A binder for this site had to bury a patch of leucine and aromatic side chains while accommodating the acids and bases around it. The target was an Arm DNA-binding domain-containing protein from Flavobacteriaceae, and the binder an 85-residue helical miniprotein. All structures and changes in binding described here came from computation, not experiment.

Target: MKTTQTFSVLFWLKQSSIKNGKAPLYARITVNGKRAELSLKRKVLVSEWDSNKSRLKGLGDEAKLLNEFLKQISADLFGVYQNLKRDGKLITSSIIKSRYLGEDDSRHALTDIIDYHNIHMKSR

Starting binder: EDILDILFDDFYEALRQFRRDLRRGRSRRSAERRFRRRLRRVRRRFERRLAADGDLSRSERRFYRRNFRTLRRFAIRRMKELAAQ

Folding the sequences together gives this model.
Amino acid sequence: MKTTQTFSVLFWLKQSSIKNGKAPLYARITVNGKRAELSLKRKVLVSEWDSNKSRLKGLGDEAKLLNEFLKQISADLFGVYQNLKRDGKLITSSIIKSRYLGEDDSRHALTDIIDYHNIHMKSR
Amino acid sequence: EDILDILFDDFYEALRQFRRDLRRGRSRRSAERRFRRRLRRVRRRFERRLAADGDLSRSERRFYRRNFRTLRRFAIRRMKELAAQ
């Protein structure tokens, strides 16, 4: 059954871990209300971060490099989502994260196939 | 560890030095050759940092290397934009 699915990516700073004005940067992948989070392994000055736009403020090379990098991550995650949707495969935020990272999917793929089957059989 | 933070700083510094080369009157071709040489040094330092961190998983190493390729592409694009000004 074709249903409306929601997909979004939000970049955010974990301010509970702030040190010297910098906080770790994360991507949050949300599919149908369920979240998976991915550390981007980067710390960002909170004062330079625009939380409403999920990007660094300013027009300097540093902001341009990070903001372009974030746009690319969002595009790559959306590409994984689109490929799964086109192929009629199970879509979860966890599966999108795993595929984006290029993790070995043999064990995860079996679990995901079982979950996908259960969801489709129950919803029909 | 701050592998990605250092990587961003290294690319940013390479762009700063490219701007300086142009301000000091180097030809665009000469400044670009120096920029690309700096990027090779950035890659060597990056790979050494990956190798030195024994706790990185295979997926984490792939993530860092993808980040390197992406940032290199953007840094080169930015260099070309600066050269066209």

The binder's first and third helices formed the interface. Its F8 lay against target R42, L65, L66 and F69, and its F63 against target L40, K41, Y100 and L101, with salt bridges around them. Each round mutated the best design so far, called the reference.

Round 1 made D9E and R77K, and one would expect this variant to bind more tightly than the start. Position 9 had no steady contact in either form, and K77 lost the arginine's salt bridge to target E68. The contacts did not explain the gain, but both mutations entered the reference.

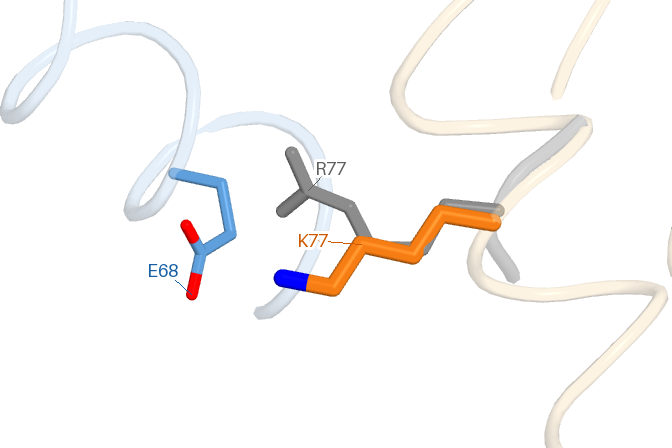
R77K near target E68, with the old side chain gray, the new one orange and the target blue. Here and below, any dashes link polar atoms that lie close in one sampled model; the description keeps to bonds found in a majority of the models.

Round 2 brought R19Y and R73S, and predicted binding deteriorated sharply. Binder R19 had paired with target D61, and binder R73 had hydrogen-bonded to target Q72. Tyrosine lacks the charge and serine the reach, so either could have mattered, but the variant had no reliable pose to inspect.

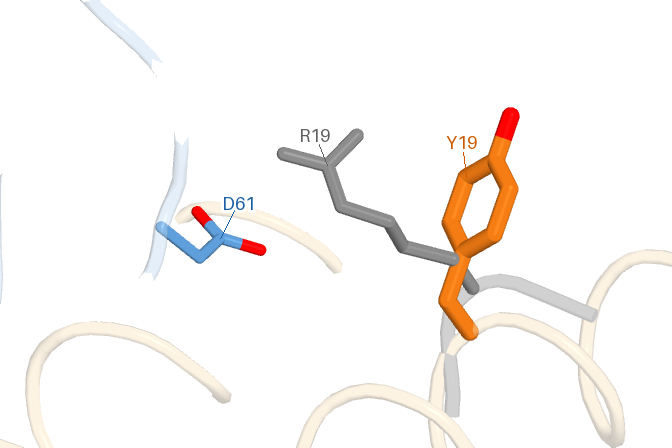
R19Y near target D61.

With L15H and E60K in round 3, the binder's modelled hold was much weaker. Leucine had rested against target D61 and L65, whereas the more polar histidine only grazed D61. E60K erased a salt bridge to target K41. Both losses plausibly contributed, and the reference stood.

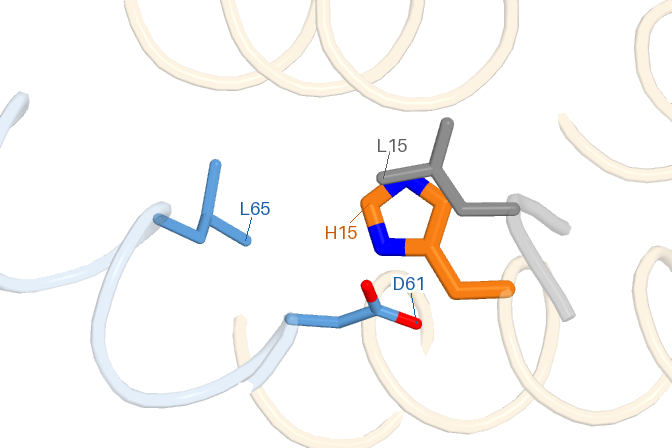
L15H beside target D61 and L65.

Round 4 combined F8Y, L15H, R62K and F74W, which was predicted to be very harmful. No dependable pose emerged. Tyrosine may have forced a hydroxyl into F8's largely nonpolar seat, but the changes also involved R62's hydrogen bond to the target G102 backbone and F74's packing on target E68, F69 and Q72, so blame could not be assigned.

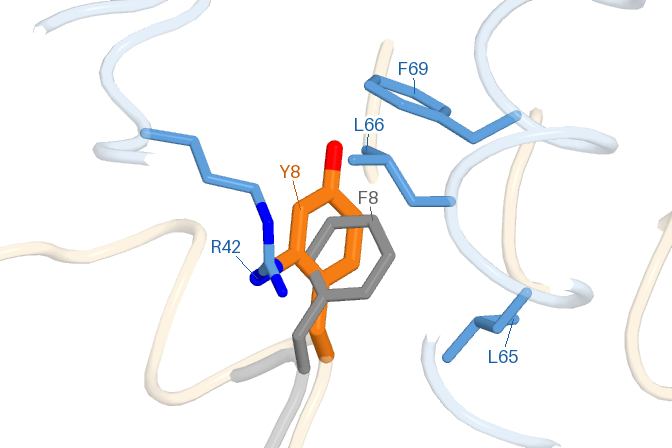
F8Y among target R42, L65, L66 and F69.

With R66D and R73L in round 5, binding was likely to be far poorer. The two arginines had donated hydrogen bonds to the target's Y100 backbone and Q72, respectively, which neither new side chain would normally do. The pose was uncertain, and this second setback involving R73 still did not isolate it.

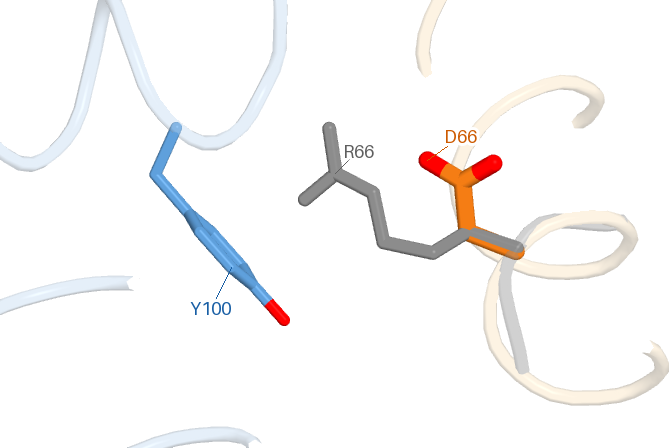
R66D near target Y100, with the variant laid onto the earlier pose.

Round 6 tried Y12L and R62N, and one would expect binding about as tight as the reference's. L12 kept tyrosine's contacts with target D61 and E62 and added L65, while the shorter N62 lost the hydrogen bond to target G102. These effects may have cancelled or both been small. Neither mutation was kept.

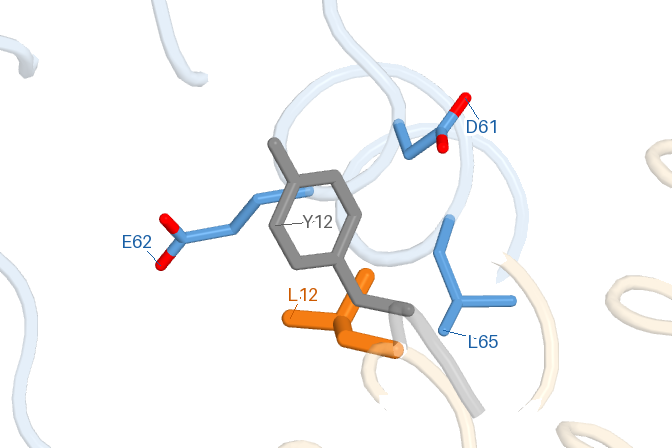
Y12L beside target D61, E62 and L65.

Round 7 introduced L4Q, F8I, E60G and Y64K, and computed binding fell steeply, leaving no trustworthy pose. Binder L4, E60 and Y64 had all touched target K41. The variant took nonpolar packing and an acid away from that lysine, placed a positive charge nearby, and removed F8's ring, any of which might have been costly.

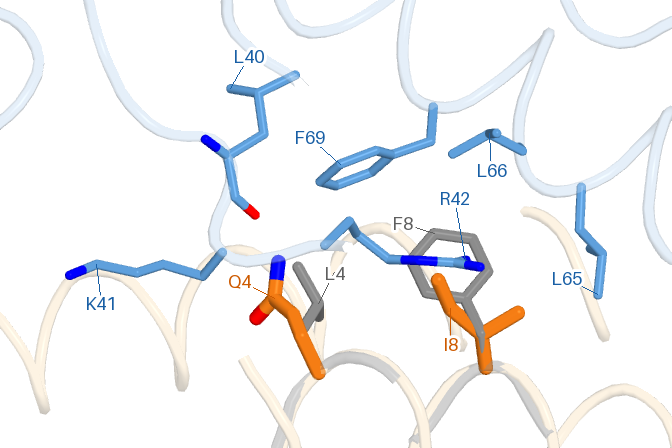
F8I and L4Q near target K41, R42, L65 and F69, with the variant laid onto the earlier pose.

After L4I and R19E in round 8, the predicted grip was much weaker. I4 still touched target K41 but lost R42. E19 replaced the salt bridge to target D61 with two neighbouring negative charges. That repulsion was an appealing explanation, although isoleucine's branching could also have hurt.

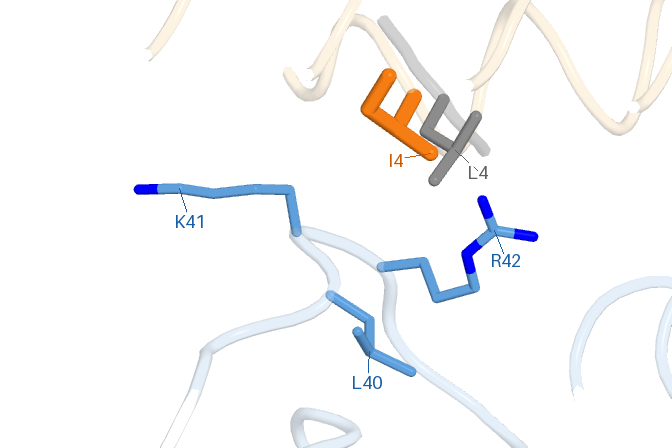
L4I beside target L40, K41 and R42.

In round 9, D5Q and N67D were inconsequential for predicted binding. Q5 gave up salt bridges to target R42 and K43 but hydrogen-bonded to R42 and the K43 backbone, suggesting that a neutral polar group could serve here. Position 67 stayed against target F69. The reference was unchanged.

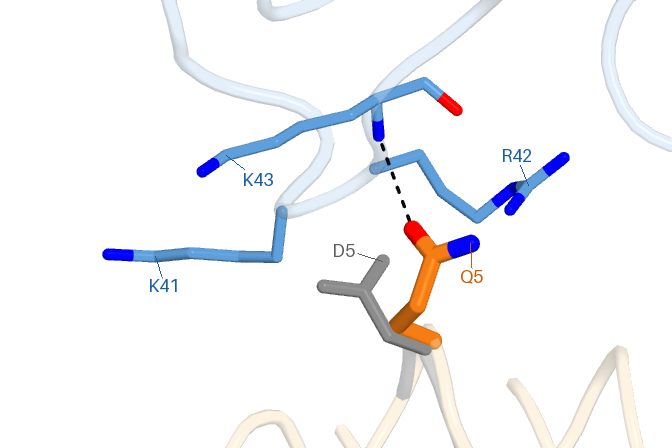
D5Q by target K41, R42 and K43, with the old binder laid onto the new pose.

Given F8Y, F11V, R19Y and S59K in round 10, binding was likely to be much poorer. No pose could be trusted. Binder F11 had only brushed target L65, and S59 had hydrogen-bonded to target E103. Both tyrosines had appeared in earlier setbacks, which cast suspicion on them without separating their effects.

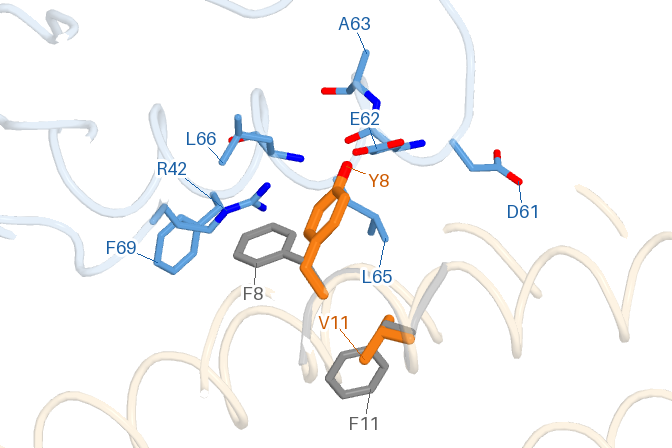
F8Y and F11V near target R42, L65, L66 and F69, with the variant laid onto the earlier pose.

Round 11 made F74L and Q85E, and one would expect tighter binding than the reference's. L74 retained target E68 and F69 while releasing Q72, and binder L71 gained contact with target L65. Perhaps the smaller side chain let the helix settle, though the terminal E85, which had no steady contact, could have contributed. Both were carried forward.

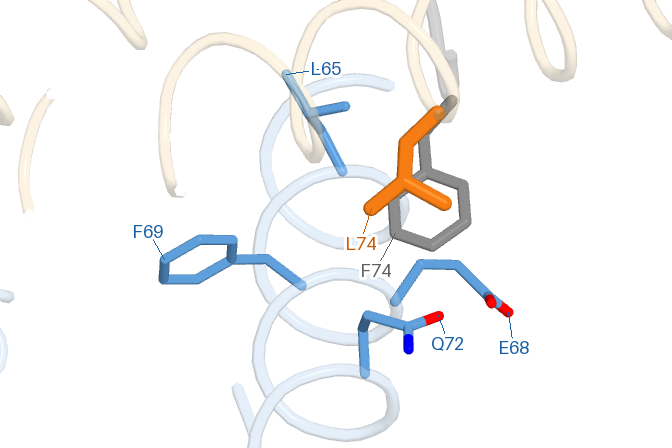
F74L among target L65, E68, F69 and Q72.

Round 12 tested L4V and Y64E, and modelled binding deteriorated. E64 formed a salt bridge with target K41, but V4 lost target R42, and binder F63 lost target L40 and K41. The new ion pair apparently could not repay the lost packing, and the pair was discarded.

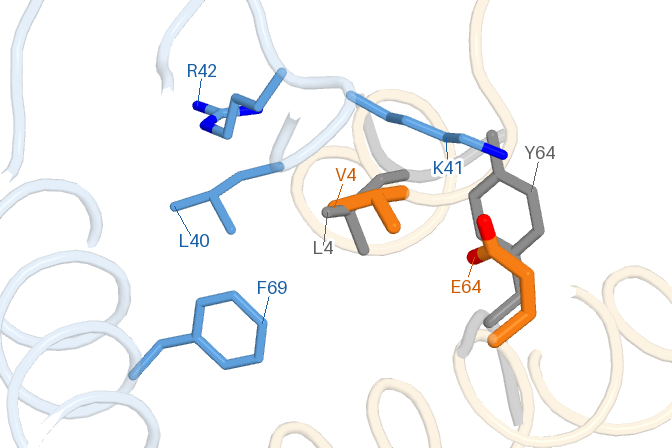
L4V and Y64E near target L40, K41, R42 and F69.

With E1S, Y12L, L15F and N67S in round 13, the predicted hold was stronger. Position 1 remained out of steady contact, L12 kept target D61 and E62, and S67 kept target F69. F15 lay against target D61, which leucine had by then only skimmed. Binder F11 also gained target L65, and binder R66 formed a salt bridge to target D76. All four mutations joined the reference, with no way to credit one.

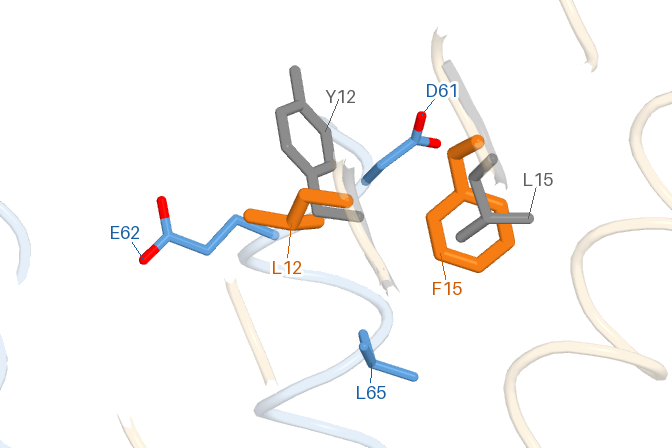
Y12L and L15F beside target D61, E62 and L65.

In round 14, D5N, F18L, R26F and R58E made little difference to computed binding and were not kept. N5 lost both salt bridges but preserved packing on target R42 and K43 and the K43 backbone hydrogen bond, again suggesting that charge was optional here. The other three positions had no steady contacts.

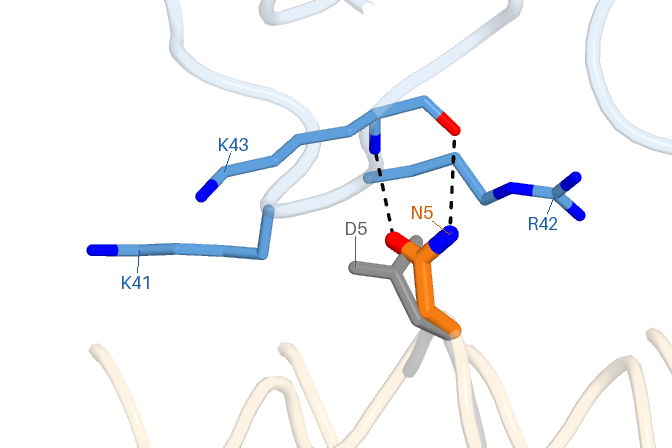
D5N by target K41, R42 and K43, with the old binder laid onto the new pose.

With F15L and Y64L in round 15, binding was likely to be comparable. The leucines maintained packing on target D61 and K41, respectively, so neither position seemed to require a ring. The reference stayed.

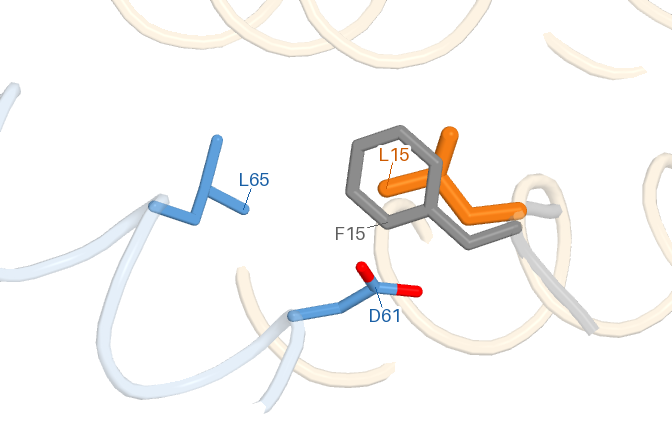
F15L beside target D61 and L65.

Round 16 made R36F and G54D, and one would expect binding much like the reference's. These second-helix and loop positions had no steady target contact before or after. Binder F11 lost target L65 and binder R66 lost its bridge to target D76, at little apparent cost. Neither mutation was adopted.

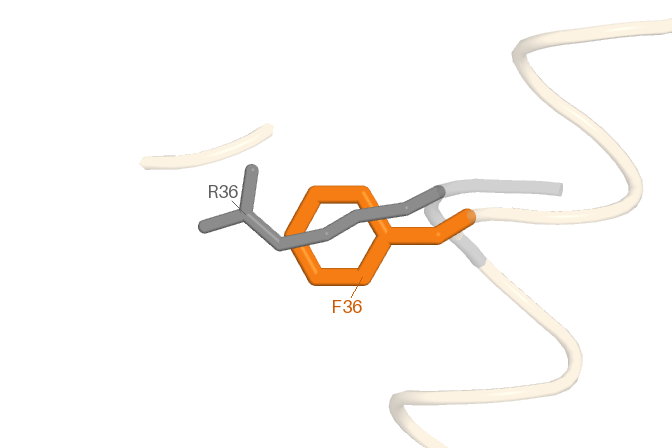
R36F, with no target residue close enough to be drawn.

The best design was therefore that of round 13, carrying E1S, D9E, Y12L, L15F, N67S, F74L, R77K and Q85E. It had a confidently modelled interface and was predicted to bind far better than the start.

Final binder: SDILDILFEDFLEAFRQFRRDLRRGRSRRSAERRFRRRLRRVRRRFERRLAADGDLSRSERRFYRRSFRTLRRLAIKRMKELAAE

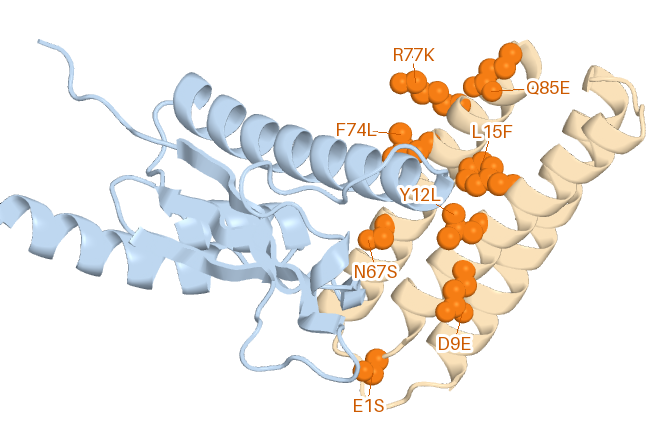
The final complex, with the target pale blue, the binder pale orange and side chains that differ from the start as orange spheres.

Overall, the predictions favored a nonpolar centre with binder F8 against target L65, L66 and F69, L4 against target K41, and leucines at 71 and 74 against target F69. Binder F63 covered target L40, K41, Y100 and L101, though it was never varied. Leucine suited binder position 12, leucine or phenylalanine 15, and tyrosine or leucine 64. At the rim, the favored designs kept binder R19 for target D61, E60 for target K41, and R66 and R73 as donors to the target's Y100 backbone and Q72. Binder position 5 accepted an acid or an amide that bonded to the target K43 backbone.

The predictions argued against replacing binder F8, L4 or those three arginines, and against histidine at 15, an acid facing target D61 or lysine facing target K41. Because mutations always came in groups, these warnings remained inferences, but together they favored preserving close packing at the centre and complementary polar groups around it.